The target, a copper-binding protein from Rheinheimera: MSKTLGLMLLLSCSSANAMPHDAVNHAAHSAVAQTANAAQQKTTELTKATVRKIDLAQGKITLKHEAIKNIGMPPMTMVFKVADPAMLQGIALDDEVLFAAEKQDRKLLITVLEKQQKP

The starting binder, a nanobody: QVQLQESGGGLVQPGGSLRLSCAASGSISRLVLMGWYRQTPGNQRELVATIWSGGGTEYADSLKGRFTISRENAENTVYLQMNSLKPEDTAIYYCKYRLFANPRSVVDYWGQGTQVTVSS

In silico complex, binder last:
Amino acid sequence: MSKTLGLMLLLSCSSANAMPHDAVNHAAHSAVAQTANAAQQKTTELTKATVRKIDLAQGKITLKHEAIKNIGMPPMTMVFKVADPAMLQGIALDDEVLFAAEKQDRKLLITVLEKQQKP
Amino acid sequence: QVQLQESGGGLVQPGGSLRLSCAASGSISRLVLMGWYRQTPGNQRELVATIWSGGGTEYADSLKGRFTISRENAENTVYLQMNSLKPEDTAIYYCKYRLFANPRSVVDYWGQGTQVTVSS
């Protein structure tokens, strides 16, 4: 359907379907083509942190972290629940880690956690 | 590049079931998670379920017990089994894959969505 509007470039598109004028104008031709063609993608930079505490039983980790850009959180030390307890394997106190966090159902959840590698 | 293809959506009666699938193609390396989100008009996209590469799962609290996320290891495919469907489950359902892009970043890929309509 949206791709059919691209065909209207060739002929009298103005005669099609009596759509609301604002919707037609805001359906700017390039934006419609983009949504039809590809998987959308978004890149997130991981956040640096130092491990302060690990609670394997509850699947929680305390991180002294740098600013978390994707949720607008300033640098601080706080407790996070990890999404997958397997993420805590191989993580130790005072490790430098890279992580991503998201707010889900009013909880802060670590969705990526990886020990930072040194050559 | 990663391309995602959702399938399994459609029209179903209240109380019915649907199984959504999302197959990923392209270069899938260092998978972090796969998941399902949904969106209704005028609202933000909301979490339905996530499964991590280590097997852990997370569900939106309101959907626990009715929806089950699972994966097929060999095919890079994630599934959402939806049971006891209600009209309020009507939405566009999107799959999401997260991969490491490099040691310092992750990339999320989103599908184009599949419509689920629960109506008599």

The site lies mostly on the target's strands. The nanobody's CDR3 loop pairs backbone to backbone with target Lys42, Thr44 and Leu46, while CDR2 sits against target Ala83, Asp84, Met87 and Thr111. Numbering runs sequentially along each chain, without an antibody scheme. All structures and binding outcomes here are computed, not measured.

The first mutant combines W52E, R98H and D108Q. Trp52 lies against target Ala83, Asp84, Met87 and Thr111, Arg98 forms a salt bridge with target Glu102, and Asp108 pairs with the backbone of target Lys42. Computed binding goes down, and no reliable pose emerges. Replacing a large ring with an acid beside target Asp84 is one plausible cause.

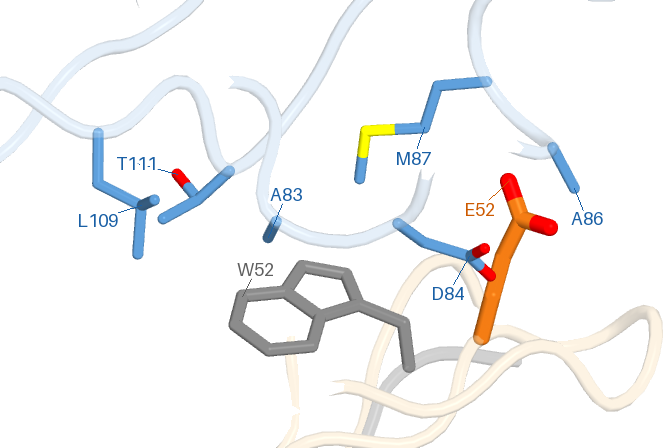
W52E beside target Ala83, Asp84, Met87 and Thr111, with the old side chain gray, the new one orange and target residues blue. Only one of the repeated predictions is pictured each time, with dashes for its possible hydrogen bonds; the description keeps to bonds found in a majority of the models.

Next come G54N, G55T and R104I. Gly54 hydrogen-bonds through its backbone to target Asp84, Gly55 grazes that residue, and Arg104 pairs with the backbone of target Leu46. The mutant underperforms in silico and cannot be placed with confidence. The CDR2 turn may need its flexible glycines, though no substitution is isolated.

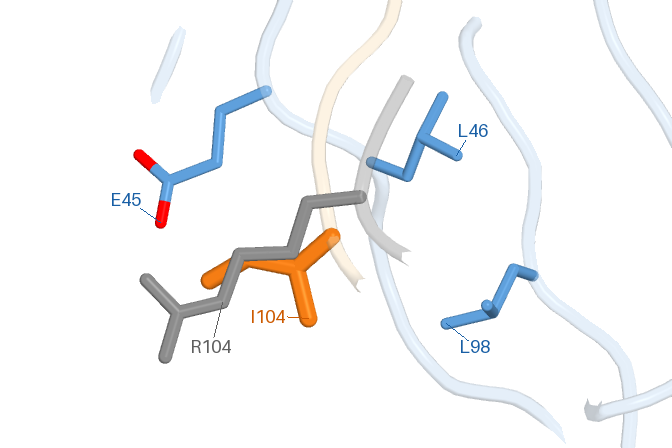
R104I near target Glu45, Leu46 and Leu98.

E58Y changes a CDR2 glutamate that only brushes target Gln104 and Leu109. Computed binding goes up, making this the parent sequence, on which further mutants are built. The tyrosine rests on target Leu109, possibly covering more nonpolar surface, while Arg98 loses its salt bridge.

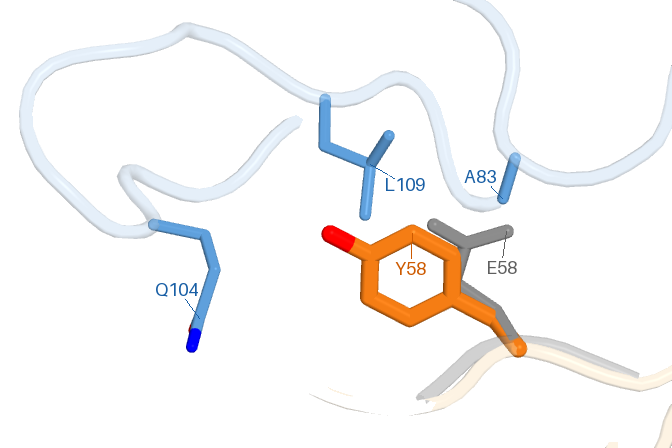
E58Y near target Ala83, Gln104 and Leu109, with the old binder laid onto the new pose.

V106Y enlarges a CDR3 valine that pairs with the backbone of target Thr44 and touches target Leu46. The substitution is computed to be unfavorable. The ring adds packing against target Thr44 and Ala100, but binder Asp108 and Trp110 lose their backbone bonds, suggesting that the bulk disturbs strand pairing in this version of the loop.

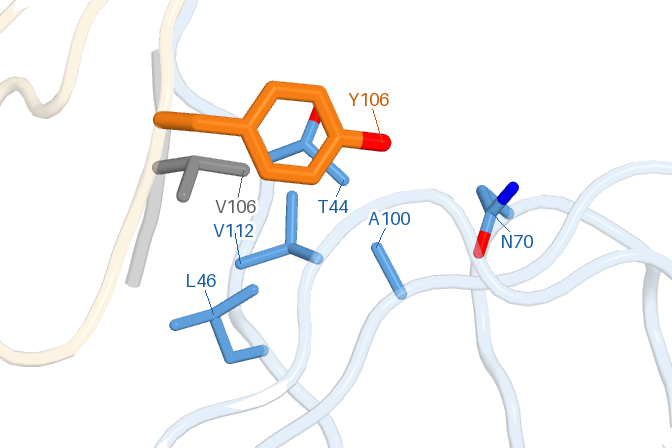
V106Y among target Thr44, Leu46, Ala100 and Val112.

D108L puts a nonpolar side chain on the CDR3 residue paired with target Lys42. It is expected to reduce affinity. The backbone bond survives, but the binder shifts and Tyr58 leaves target Leu109, so the aspartate may help set the overall orientation.

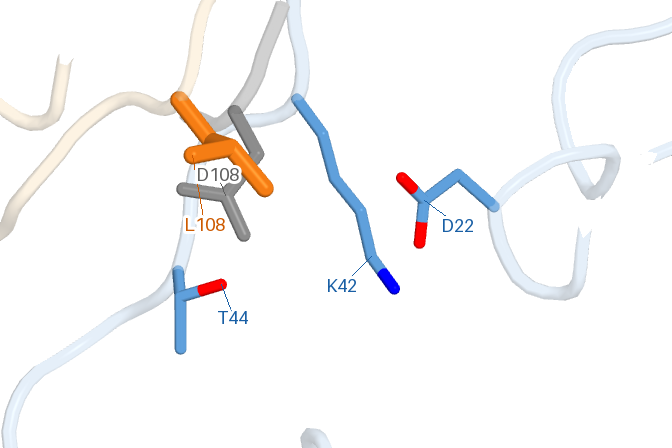
D108L near target Asp22, Lys42 and Thr44.

T57D, F100L and R104E arrive together. Thr57 grazes target Ala83, Phe100 rests on target Val112 and Glu114, and Arg104 pairs with target Leu46, close to the target's positive Lys48. Computed binding falls steeply, leaving no dependable pose. Added acids may suit this acidic site poorly, and leucine offers less surface than phenylalanine.

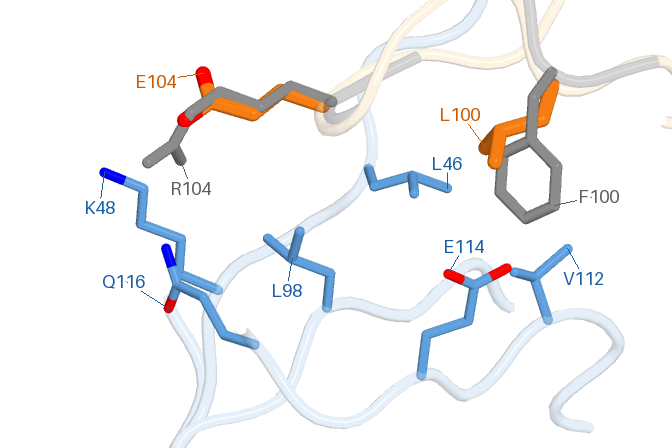
R104E and F100L with target Leu46, Lys48, Val112 and Glu114.

Another mutant carries G56Y, Y58E and Y109L. Gly56 lightly touches target Asp84, Tyr58 covers target Leu109, and Tyr109 leans on target Gln41. The combination underperforms in silico. Tyr56 reaches target Ala83, Asp84 and Pro85, but the binder moves, and both position 58 and framework Leu47 lose packing, which may outweigh the gain.

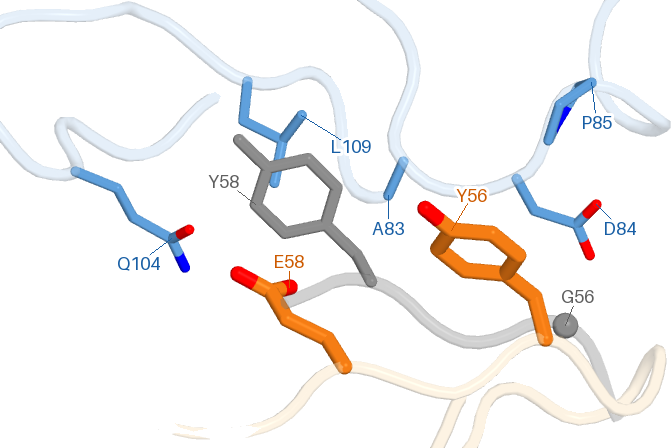
Y58E and G56Y with target Ala83, Asp84, Pro85, Gln104 and Leu109.

Y109H alters the CDR3 ring lying against target Gln41. Computed binding drops. Histidine keeps that contact and salt bridges to target Glu102 return, but Trp52 loses its hydrogen bond to the backbone of target Thr111. The larger ring may seat the binder better.

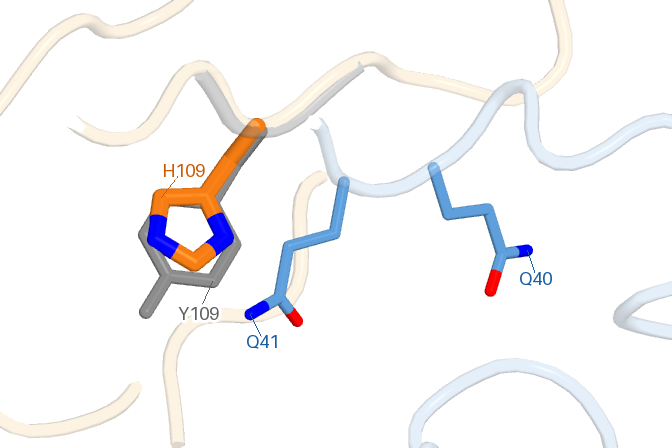
Y109H beside target Gln40 and Gln41, with the old binder laid onto the new pose.

T57Y replaces a CDR2 threonine that scarcely reaches target Ala83. The result is computed to be unfavorable. Tyrosine gains no contact and Trp52 stops packing against target Thr111, so the added bulk may unsettle the loop.

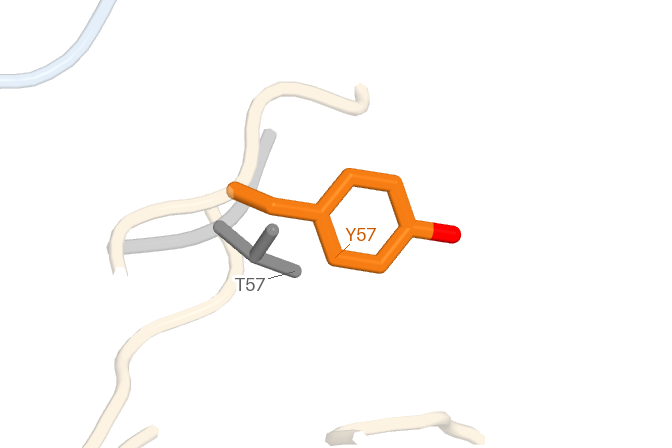
T57Y, with no target residue close enough to draw.

In CDR1, L33N makes a polar residue of a leucine in marginal contact with target Thr111. It outperforms in silico and joins the parent sequence. Asparagine touches the same threonine just as lightly, so the contacts do not explain the gain.

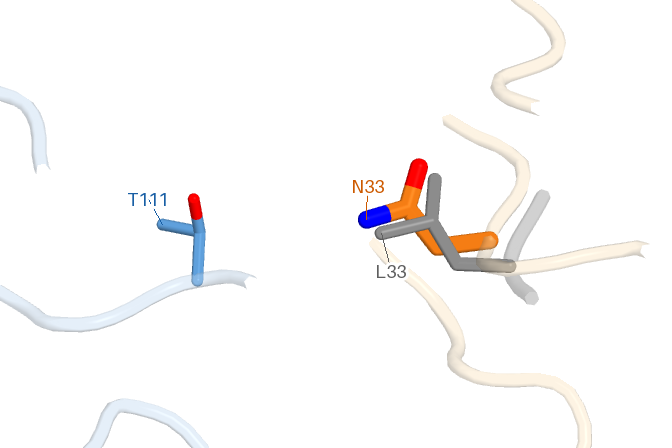
L33N next to target Thr111.

S53N changes a CDR2 serine that has no lasting contact with the target. Computed binding is essentially unchanged, and the parent sequence keeps serine. Asparagine finds no partner either, which probably explains the indifference.

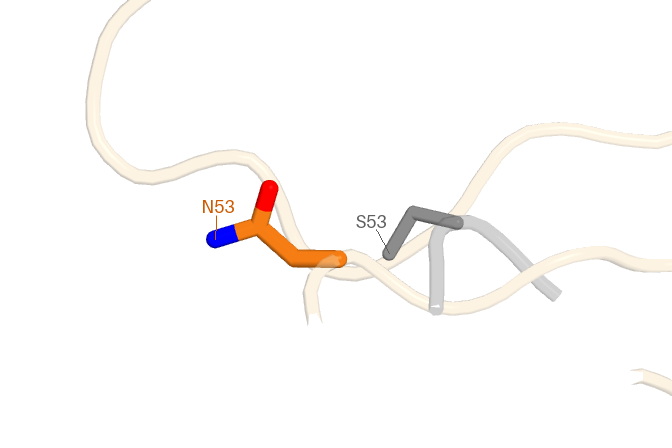
S53N, with no target residue within drawing distance.

G56S, Y58E and S105T follow. Gly56 skims target Asp84, Tyr58 now hydrogen-bonds to target Asp105 as well as covering target Leu109, and binder Ser105 skims target Thr43 through Leu46. The mutant performs about equally in silico and is not kept. Ser56 bonds to target Asp84 and Thr105 packs along the strand, but Glu58 sits near the negative target Asp105. These effects may cancel.

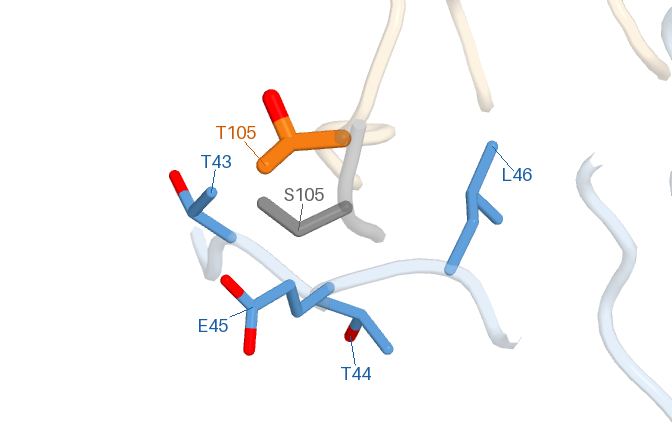
S105T along target Thr43, Thr44, Glu45 and Leu46.

R98K, S105K and D108Y all fall in CDR3. Arg98 and Ser105 make only glancing contacts in this parent sequence, both including target Thr44, while Asp108 pairs with target Lys42. The set is expected to reduce affinity sharply, and yields no trustworthy pose. Losing Asp108 is a reasonable suspect given D108L, but either lysine could contribute.

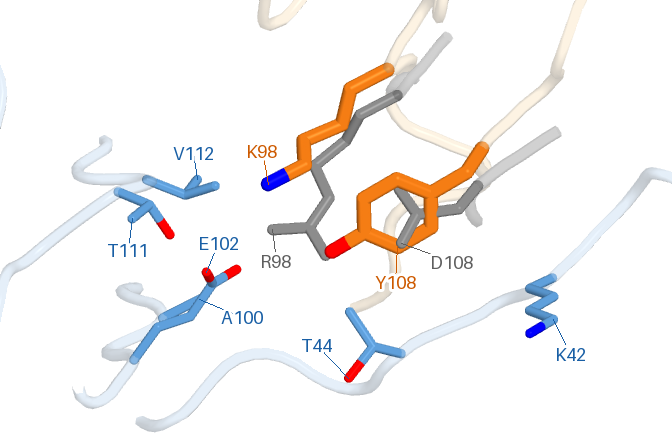
D108Y and R98K with target Lys42, Thr44, Glu102 and Thr111.

W52V shrinks the tryptophan that spans target Ala83, Asp84, Met87 and Thr111. Computed binding goes down. Valine holds none of these contacts, the binder shifts, and Phe100 comes off target Val112. A short side chain apparently cannot reach across this patch.

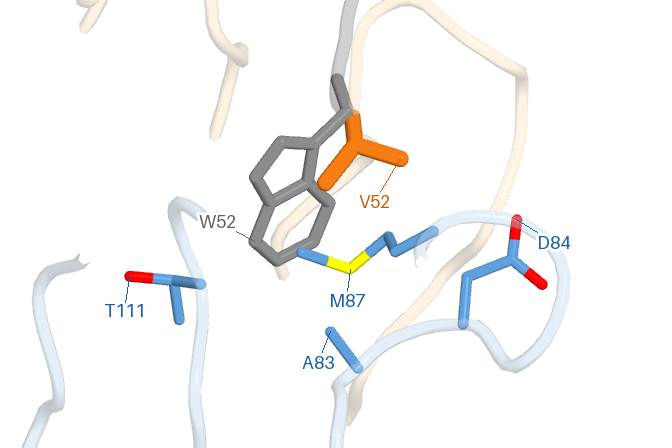
W52V facing target Ala83, Asp84, Met87 and Thr111.

Y58E, on its own, removes the ring that contacts target Asp105 and Leu109. Computed binding holds about level, and the parent sequence retains tyrosine. Glutamate also lies against target Leu109, while binder Arg30 and Arg98 regain salt bridges to target Glu114 and Glu102. These may compensate, making tyrosine's earlier advantage dependent on context.

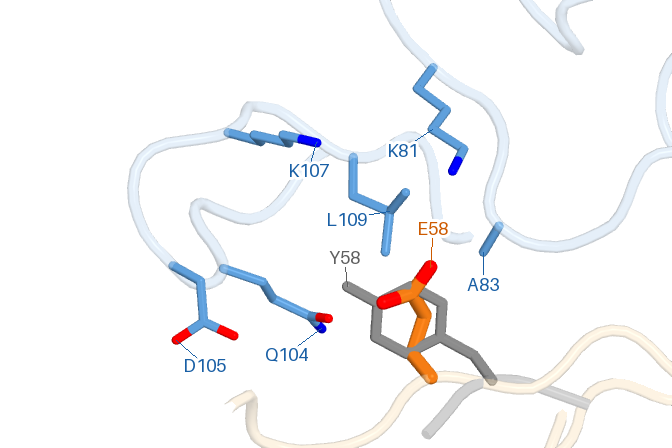
Y58E near target Gln104, Asp105 and Leu109.

S105G strips the side chain from a serine loosely touching target Thr43 through Leu46. The substitution is computed to be favorable and is carried forward. Glycine itself touches little, but the binder resettles: Arg30 bridges to target Glu114, Val32 meets target Val112, and Gly54 bonds to target Asp84. The benefit seems to come indirectly, through the new pose.

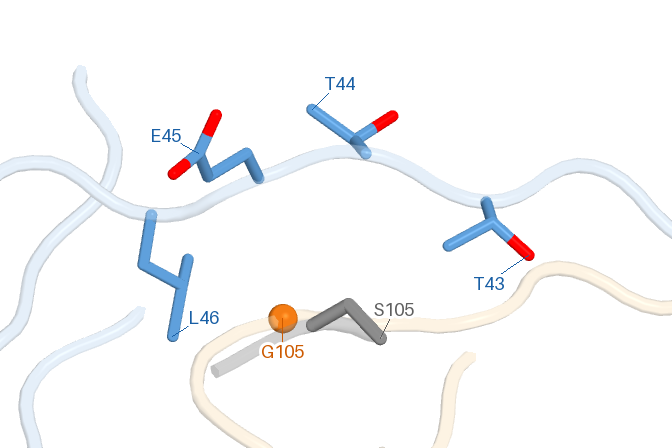
S105G alongside target Thr43, Thr44, Glu45 and Leu46.

W52Y, Y58E and R104G are then combined. Trp52 covers the patch around target Met87, Tyr58 contacts target Gln104 and Asp105, and Arg104 touches target Leu46 and Leu98 near target Lys48. Computed binding rises, and all three enter the parent sequence. In a shifted pose, Tyr52 preserves the packing without tryptophan's hydrogen bond, Glu58 rests on target Gln104, and Gly104 keeps its backbone pairing. Relief of repulsion from target Lys48 may help, though the credit cannot be divided.

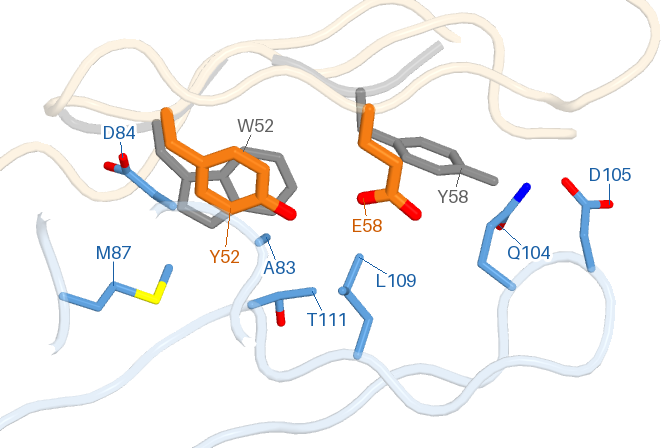
W52Y and Y58E with target Asp84, Met87, Gln104, Asp105 and Thr111.

D108T puts a neutral, branched side chain on the residue whose backbone bonds to target Lys42. The mutant underperforms badly in silico, with no convincing pose. A backbone contact alone does not explain such sensitivity; perhaps the aspartate supports the shape of CDR3.

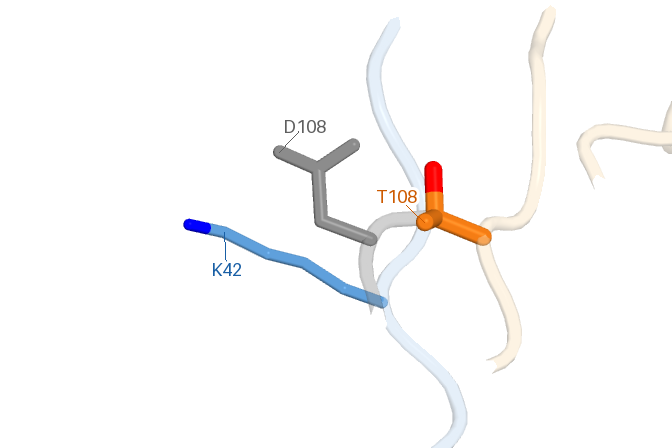
D108T beside target Lys42.

E58Y, G105T and V106Y span two loops. Glu58 touches target Gln104, Gly105 grazes target Thr44 through Leu46, and Val106 sits against target Thr44, Leu46 and Val112. The trio is expected to enhance affinity and is kept. The pose adjusts, with Tyr58 hydrogen-bonding to target Asp105 and the backbone of target Gln104, Thr105 packing against target Thr44 and Glu45, and Tyr106 retaining valine's contacts. Since V106Y alone is unfavorable in an earlier parent sequence, its changed neighbors may help accommodate the ring.

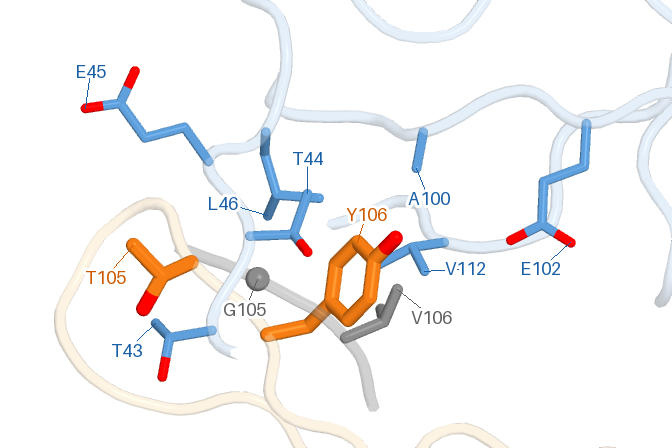
V106Y and G105T with target Thr44, Glu45, Leu46 and Val112.

That mutant is the best overall, carrying L33N, W52Y, E58Y, R104G, S105T and V106Y. Its computed binding is far better than that of the starting nanobody, and its interface is predicted with confidence.

The final sequence: QVQLQESGGGLVQPGGSLRLSCAASGSISRLVNMGWYRQTPGNQRELVATIYSGGGTYYADSLKGRFTISRENAENTVYLQMNSLKPEDTAIYYCKYRLFANPGTYVDYWGQGTQVTVSS

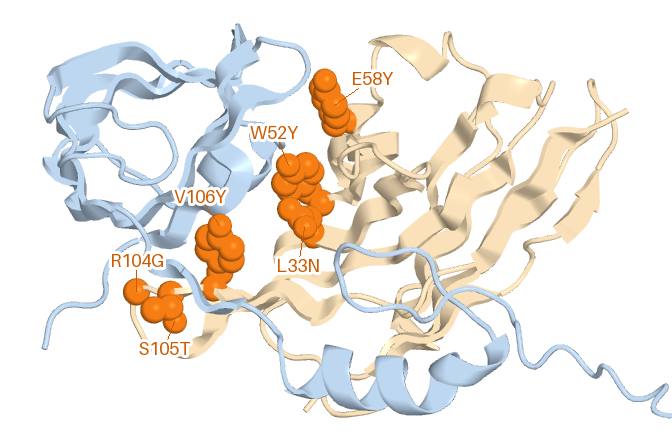
The final complex, with the target pale blue, the binder pale orange and side chains that differ from the start as orange spheres.

The predictions favor a binder whose CDR3 backbone, at positions 104 and 106, pairs with target Leu46 and Thr44. Glycine suffices at 104, glycine or threonine suits 105, and 106 takes valine or, in the final context, tyrosine. In CDR2 they favor an aromatic ring at 52 over target Met87 and Thr111. Tyrosine at 58, facing target Gln104, Asp105 and Leu109, helps in some backgrounds, and asparagine is preferred to leucine at 33 for reasons that remain unclear. Around this core, binder Phe100 covers target Val112, Tyr109 leans on target Gln41, and Arg30 and Arg98 meet target Glu114 and Glu102.

The predictions disfavor replacing binder Asp108, shrinking 52 to valine, or placing tyrosine at 57 or histidine at 109. With less certainty, they also argue against replacing Gly54 and Gly55 or adding several acids at once. An extra local contact is seldom enough when it costs backbone pairing or packing elsewhere.